A phenylalanine sat amid a run of hydrophobic loop residues on the target, a bacterial chalcone isomerase domain-containing protein, and the helices of a 68-residue minibinder gathered around its ring. The structures and outcomes that follow came from a computational model, so they are plausible predictions that no experiment has checked.

Target sequence: MVAIMLLTAGPSAHAVTVEGVTFAETYQVEDTELHLRGSGLLRYLVFIKAYVGAFYLLPQEDARQALGPTPRRLELEYFHTISASDFADATRQKIADNVTADTLAALSARLEQFNALYRDVQPGDRYALTYRPGDGTELSLNGTPLGRIAGDDFAAAVFAIWLGTDPIDNDFRDALLGVQ

Starting binder: NNSNKHIMIKFYFTEEEKKENIKRAYERLEILEKILEEDGDELSEEEREEIEEFMEMLRDLLDYIRRQ

Co-folded model of the target and the binder:
Amino acid sequence: MVAIMLLTAGPSAHAVTVEGVTFAETYQVEDTELHLRGSGLLRYLVFIKAYVGAFYLLPQEDARQALGPTPRRLELEYFHTISASDFADATRQKIADNVTADTLAALSARLEQFNALYRDVQPGDRYALTYRPGDGTELSLNGTPLGRIAGDDFAAAVFAIWLGTDPIDNDFRDALLGVQ
Amino acid sequence: NNSNKHIMIKFYFTEEEKKENIKRAYERLEILEKILEEDGDELSEEEREEIEEFMEMLRDLLDYIRRQ
């Protein structure tokens, strides 16, 4: 009699799934291990699934300090084709909406440098922002680094698009931060 | 104020997505128009403004899809 072992292909024990998109529970950057704090779906106009995301912090870090001087990572996977110039326009608008005019002036050159990193995306493409104090903010596409922008002030401004006091969506921010 | 969502990023829809999104936008507009007609006097000024802003965003989406 031959015993047949049934192998099931299930999600990793160390992953979460949102809308069929899998995010690892941890992310390693050099000597730092970040842990998934929360994940969610961004909807536009209730019925359009725009993208899903996952946010990572040090396990001991308070979510209310997410924009402070602490390592952090945001992953966003898109469900639609979006051009690089549309990403740049949206980033410029949202940062301008969330900072003072003096702060925007101080960030302006680095904002242009950051926006030049964007590429067109197709459904299933994943951007990630990874910030470490002293190392700046890195933008990557599908695991490939595109560039790094210096400064804690720039990092706070760009992450505030999703995690700030006037984010693109309050429910999405709360899902990323793991709060109810 | 998450009710004031607008298209910040231009999404490129497939033909199938265009048809579905047009249908859903009109369905949503019909519901909101009915709420304003039947229950409008019972809404706060803030609630009415939120509904009207959402309806304008739905109309903007329809215009965007038709031009795309």
């Amino acid at each position: 009699m031959v015993a047949i072992m049934l192998l099931t292909a299930g999600p990793s024990a160390h992953a979460v799934t949102v809308e069929g998109v899998t995010f690892a529970e941890t992310y390693q950057v050099e000597d730092t291990e970040l842990h998934l704090r929360g994940s969610g779906l961004l909807r536009y106009l209730v019925f359009i699934k725009a993208y899903v995301g996952a946010f990572y912090l040090l396990p001991q870090e308070d979510a209310r300090q997410a924009l402070g001087p602490t390592p952090r990572r945001l992953e966003l996977e898109y469900f639609h084709t979006i051009s690089a110039s549309d990403f740049a326009d949206a980033t410029r608008q949202k940062i301008a909406d969330n900072v003072t005019a003096d702060t925007l002036a101080a960030l302006s050159a680095r904002l242009e440098q950051f926006n030049a990193l964007y590429r067109d995306v197709q459904p299933g493409d994943r951007y990630a922002l990874t910030y470490r104090p002293g190392d700046g903010t890195e933008l990557s596409l599908n695991g490939t680094p595109l560039g790094r922008i210096a400064g804690d002030d720039f990092a706070a401004a760009v992450f505030a698009i999703w995690l700030g006091t006037d984010p693109i969506d309050n429910d999405f921010r709360d899902a990323l931060l793991g709060v109810q | 104020n998450n009710s004031n969502k607008h298209i910040m990023i231009k999404f490129y829809f497939t033909e199938e997505e265009k048809k579905e999104n047009i249908k859903r936008a009109y369905e949503r507009l019909e519901i909101l128009e009915k709420i304003l007609e039947e229950d409008g006097d019972e809404l706060s000024e803030e609630e009415r403004e939120e509904i009207e802003e959402f309806m304008e965003m739905l109309r903007d989406l329809l215009d965007y899809i038709r031009r795309q």

That ring was the target's Phe47, flanked by Tyr44, Leu45, Val46 and Ile48. The binder's first helix met this stretch through Asn21 and Arg24, and its second through Phe54, Met57, Leu58 and Leu61. Binder residues 9 to 13, part of a loop, covered a neighbouring surface that included the target's Ala50, His80, Thr81, Ile82 and Asp86. Each mutant was made from the running best, initially this design, and compared with it.

Arg24Lys, in the binder's first helix, was predicted to bind about as tightly as the start. Lysine lay against the target's Phe47 just as arginine had. Both offer an aromatic ring a long aliphatic stem and a positive tip, which probably made them interchangeable. Arg24 stayed.

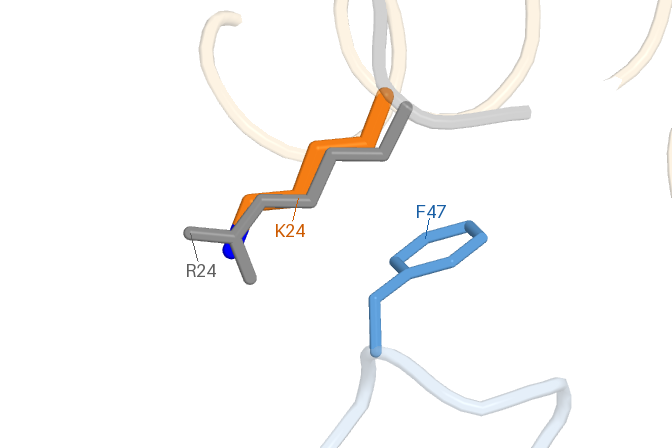
Arg24Lys beside the target's Phe47, with the old side chain in gray, the new one in orange and target residues in blue. Throughout, dashed lines are the polar contacts of just the one model drawn; the text counts only contacts that most of the models share.

Glu17Gln, in the same helix, left predicted binding essentially unchanged. Acid and amide alike only grazed the target's His80, so the charge seemed to matter little at this margin. The mutation was not kept.

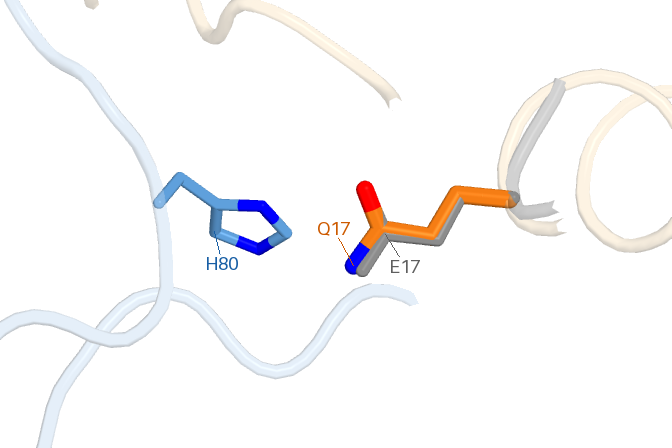
Glu17Gln near the target's His80.

With Ala25Leu, also in the first helix, the binder was predicted to bind much more weakly. Alanine had just brushed the target's Phe47, and the mutant could not be placed on the target with confidence. There may have been no room for a larger side chain so close to the ring. Ala25 remained.

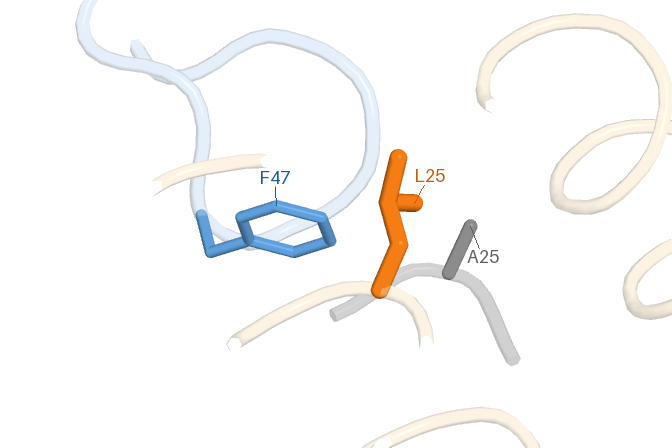
Ala25Leu next to the target's Phe47.

The loop mutant Phe13Ile was predicted to bind far more weakly. Phenylalanine had rested on the target's Ile48 and His80, whereas isoleucine gave no reliable bound arrangement. Since both are hydrophobic, shape was the likely difference: a short, branched side chain cannot offer the reach or flat face of a ring. The mutant was dropped.

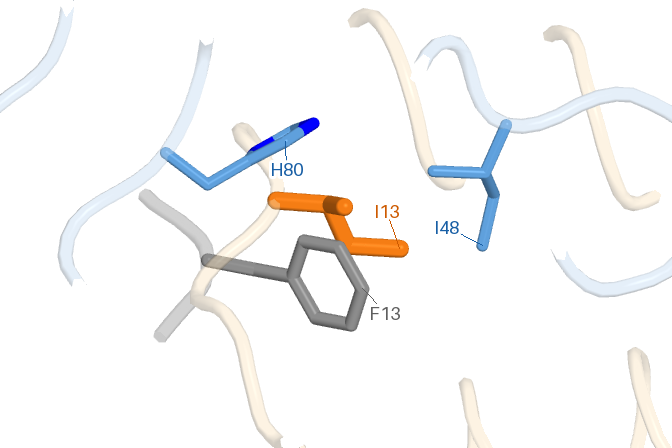
Phe13Ile with the target's Ile48 and His80.

Lys5Ser in the loop and Met57Arg in the second helix together made no appreciable difference to predicted binding. Neither lysine nor serine held a lasting contact with the target. Met57 had touched the target's Tyr44 and Leu45, and arginine retained Leu45, presumably through its aliphatic stem. Neither mutation was carried forward.

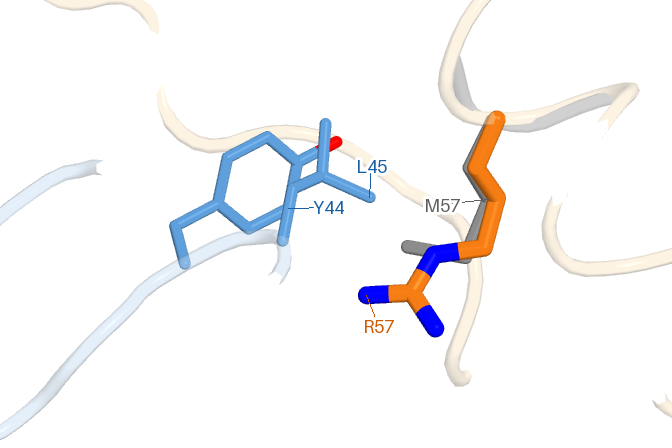
Met57Arg beside the target's Tyr44 and Leu45.

For the loop pair Ile7Gln and Phe11Gln, the prediction was much weaker binding. Ile7 had only skimmed the target's Tyr44, but Phe11 had nestled among the target's Ile48, Ala50, His80 and Ile82. No dependable pose emerged for the mutant. A polar amide in that largely nonpolar setting was the likelier cause, although the pairing left this unproven. Both were discarded.

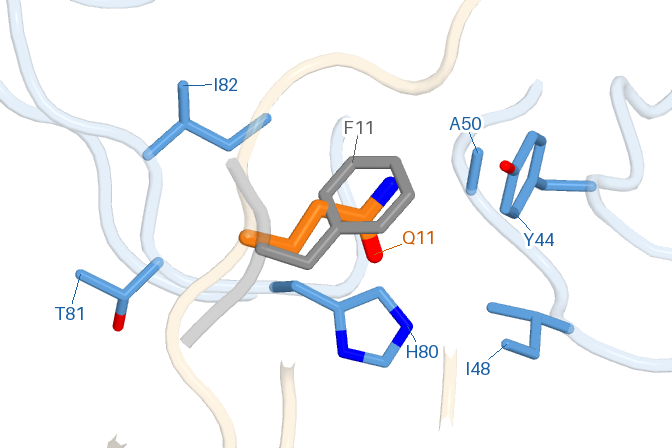
Phe11Gln among the target's Tyr44, Ile48, Ala50, His80, Thr81 and Ile82.

A mutant combining Lys10Gln and Phe13His was predicted to bind far more weakly. Lys10 had lain against the target's Asp86, where opposite charges could attract, and Phe13 against its Ile48 and His80. The model found no convincing placement for the mutant. Either the lost charge or the smaller, more polar ring could have been responsible, and the start remained the running best.

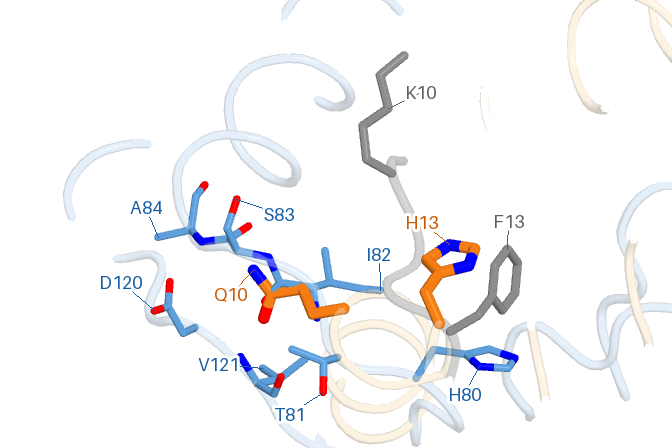
Phe13His and Lys10Gln, laid onto the earlier design's pose, with the target's His80, Thr81, Ile82, Ser83, Ala84, Asp120 and Val121.

Tyr12Ile with Phe13Tyr was predicted to bind more tightly, and became the running best. Like the tyrosine before it, Ile12 touched the target's Thr81 and formed a backbone-to-backbone hydrogen bond with it, a bond that needs no particular side chain. Tyr13 kept an aromatic ring on the target's His80, though the Ile48 contact lapsed in this model. The pose also shifted, and the binder's Ile9 left the target's Ile82. These contacts did not explain the gain, and neither mutation could be credited alone.

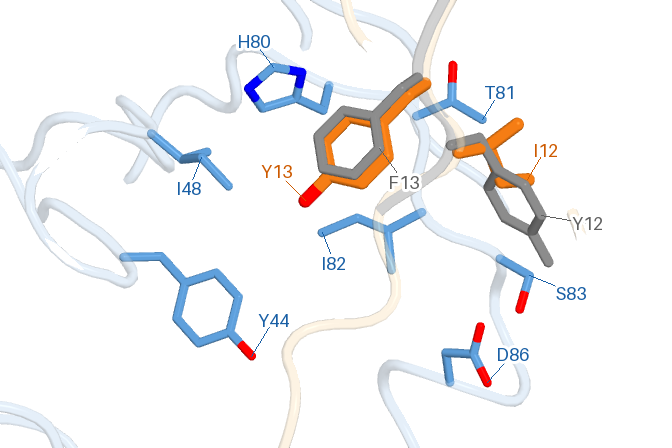
Tyr12Ile and Phe13Tyr with the target's Tyr44, Ile48, His80, Thr81, Ile82, Ser83 and Asp86.

Adding Ile9Trp in the loop and Asn21Met in the first helix gave a binder predicted to bind more weakly. In the running best, Ile9 leaned on the target's Tyr44 and made a backbone hydrogen bond to it. Tryptophan spread across the target's Leu42, Tyr44, Tyr51 and Ile82 but lacked that bond. Met21 kept asparagine's contacts with the target's Phe47 and Ile48. Elsewhere, the binder's Asn2 reached the target's Asn170, and the binder's Phe11 lost the target's Ile48. The bulky indole may have displaced the loop, though a cost from Met21 could not be excluded. Neither was kept.

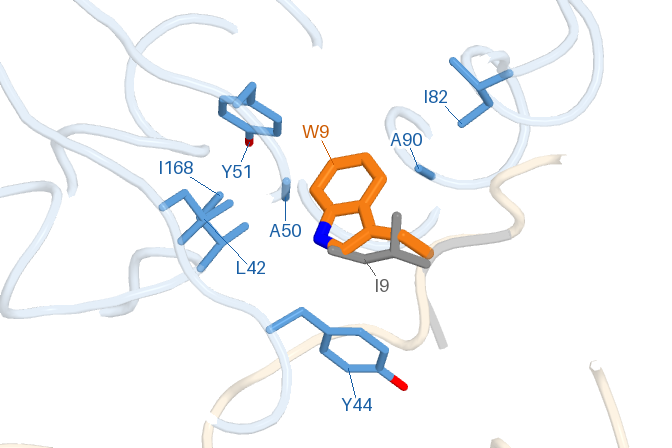
Ile9Trp among the target's Leu42, Tyr44, Ala50, Tyr51, Ile82, Ala90 and Ile168.

Phe11Tyr was predicted to bind more weakly than the running best. The loop's ring still met the target's Ala50, His80 and Ile82, but exchanged Ile48 for Tyr44. The added hydroxyl probably fitted poorly in this nonpolar niche and nudged the ring aside. Phe11 was retained.

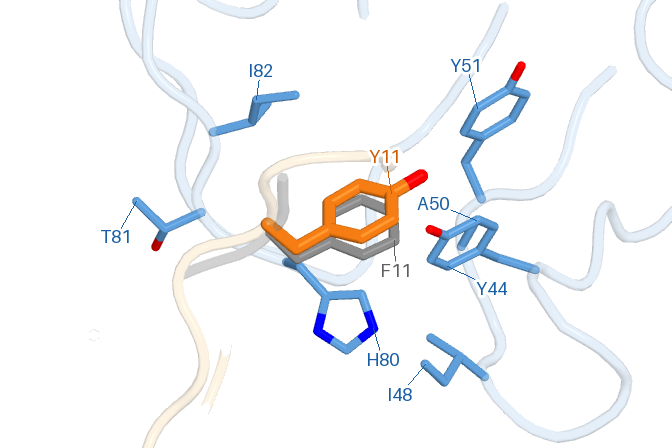
Phe11Tyr among the target's Tyr44, Ile48, Ala50, Tyr51, His80, Thr81 and Ile82.

Tighter binding was predicted when Ile9Met was paired with Arg28Tyr, and this mutant took over as the running best. Met9 preserved both the packing and the backbone hydrogen bond at the target's Tyr44, and also reached its Leu42. In the first helix, Tyr28 replaced arginine against the target's Phe47, while the binder's Leu58 lost the target's Leu45. A flexible chain that extended without disturbing the backbone could have helped, as could ring-against-ring packing, but the two were not separated.

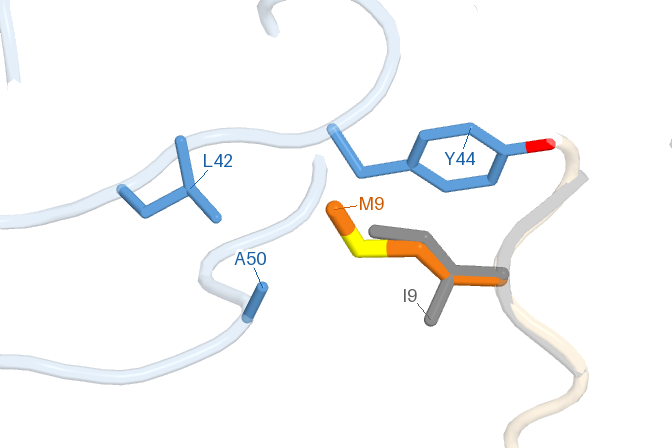
Ile9Met with the target's Leu42, Tyr44 and Ala50.

Phe54Gly and Leu58Ile, both in the second helix, yielded a mutant predicted to bind much more weakly. Phe54 had covered the target's Leu45 and Val46, and glycine made no steady contact in its place. Residue 58 switched from the target's Phe47 to Leu45. The binder's Tyr28 picked up the target's Val46, but Met9 lost its hydrogen bond to the target's Tyr44 and Asn21 came off the target's Phe47. Glycine removes a large hydrophobic surface and tends to destabilize helices, making it the stronger suspect, though isoleucine may have contributed. The pair was set aside.

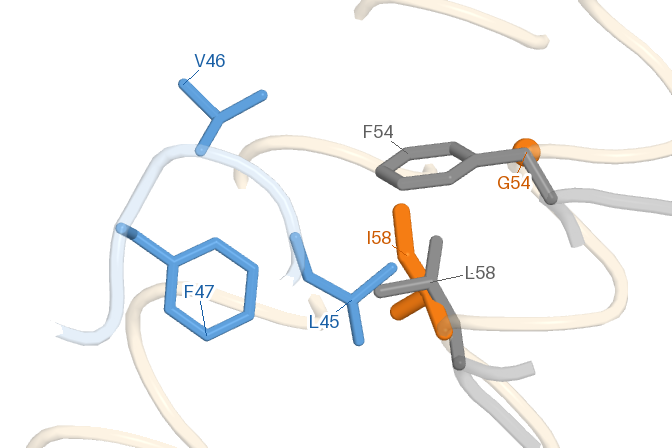
Phe54Gly and Leu58Ile beside the target's Leu45, Val46 and Phe47.

Arg66Ala, near the end of the second helix, was predicted to bind about as well as the running best. Neither side chain engaged the target consistently, so there was apparently little to gain or lose. Arg66 stayed.

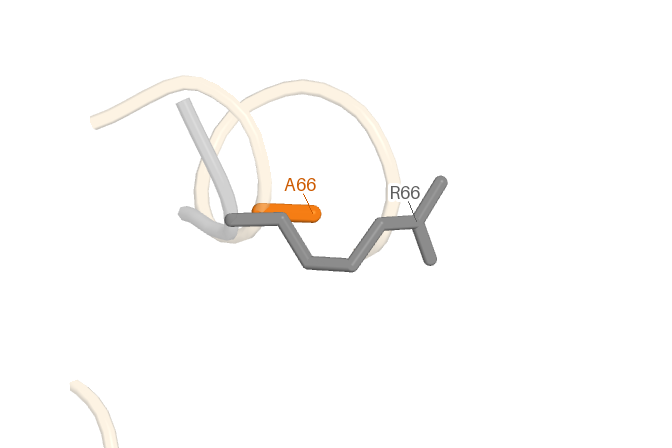
Arg66Ala, with no target residue close enough to be drawn.

The combination of Tyr13Arg and Arg24Asn was predicted to bind far more weakly. In the running best, Tyr13 lay on the target's His80 and once again on Ile48, while Arg24 lay on the target's Phe47. The mutant's position on the target was left uncertain. It had exchanged a ring for a charged chain and a long side chain for a short one, and either could have been costly. It was not taken forward.

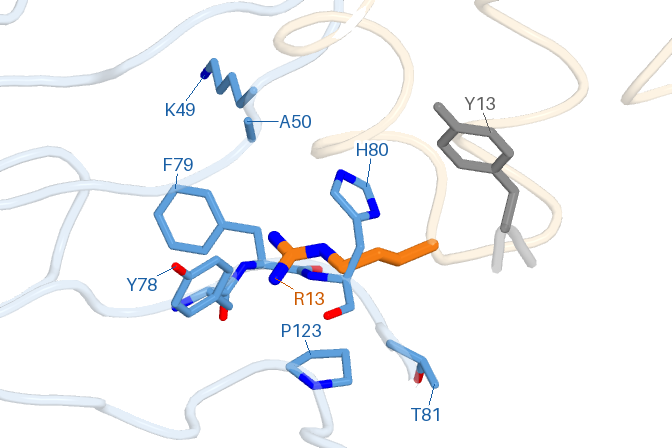
Tyr13Arg, laid onto the earlier design's pose, with the target's Lys49, Ala50, Tyr78, Phe79, His80, Thr81 and Pro123.

On its own, Tyr13Leu led to much weaker predicted binding. Leucine held the target's Ile48 but lost His80, and the pose moved. The binder's Met9 gave up the target's Leu42 and Tyr44, hydrogen bond included, and settled on its Ile82, Phe87 and Ala90. Together with Phe13Ile, this suggested that a large aromatic ring on His80 held the loop in place as an aliphatic side chain could not. Tyr13 remained.

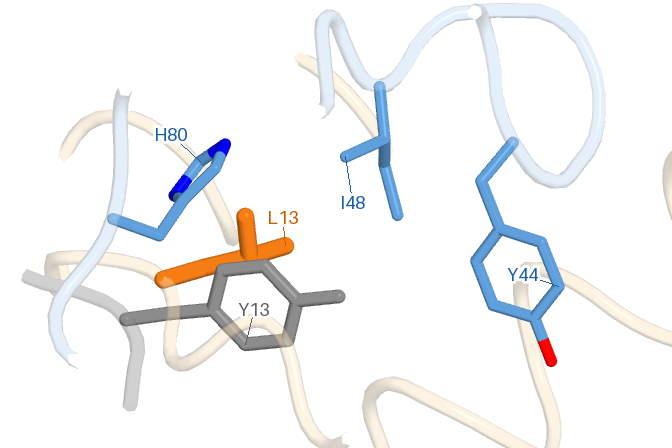
Tyr13Leu with the target's Tyr44, Ile48 and His80.

The loop mutant Met8Arg was predicted to bind more tightly and became the running best. Methionine had pressed against the target's Tyr44, which arginine only brushed, while the binder's Met9 gained the target's Ile168. The loop may have settled more favorably, but the contacts did not clearly account for the improvement.

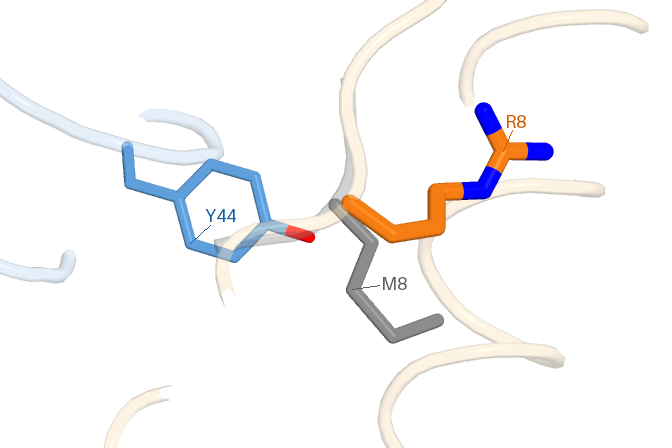
Met8Arg beside the target's Tyr44.

This mutant was the best overall, carrying Met8Arg, Ile9Met, Tyr12Ile, Phe13Tyr and Arg28Tyr. It was predicted to bind far more tightly than the start, with a confidently modelled interface in which the binder's Asn4 and Ile7 also met the target's Ile168, and Ile7 its Lys94.

Final binder: NNSNKHIRMKFIYTEEEKKENIKRAYEYLEILEKILEEDGDELSEEEREEIEEFMEMLRDLLDYIRRQ

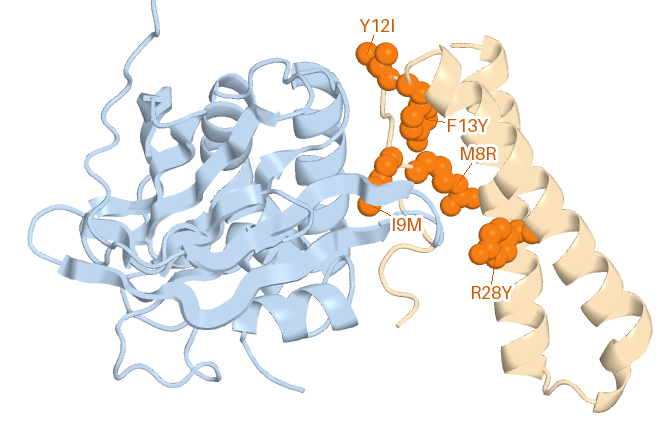
The whole final complex, with the target in pale blue, the binder in pale orange and the side chains that differ from the start as orange spheres.

The predictions favored a binder that gripped two neighbouring surfaces. In the loop, they favored phenylalanine at binder position 11, among the target's Tyr44, Ile48, Ala50, His80 and Ile82, and phenylalanine or tyrosine at 13, against the target's His80 and Ile48. Backbone hydrogen bonds ran from position 9 to the target's Tyr44 and from 12 to its Thr81. Methionine and isoleucine served at those positions, each introduced with a partner mutation, while arginine at 8 helped by itself and Lys10 stayed beside the target's Asp86.

On the helices, the predictions favored hydrophobic cover for the target's Leu45, Val46 and Phe47 from the binder's Phe54, Leu58 and Leu61. Closer around Phe47, the favored arrangement had arginine or lysine at binder position 24, a small residue at 25 and tyrosine at 28. The clearest things to avoid were aliphatic replacements at 13, a hydroxyl on the ring at 11 and bulk at 25. Glutamine at 11, tryptophan at 9 and glycine at 54 were also suspect, though each was seen only in a double mutant.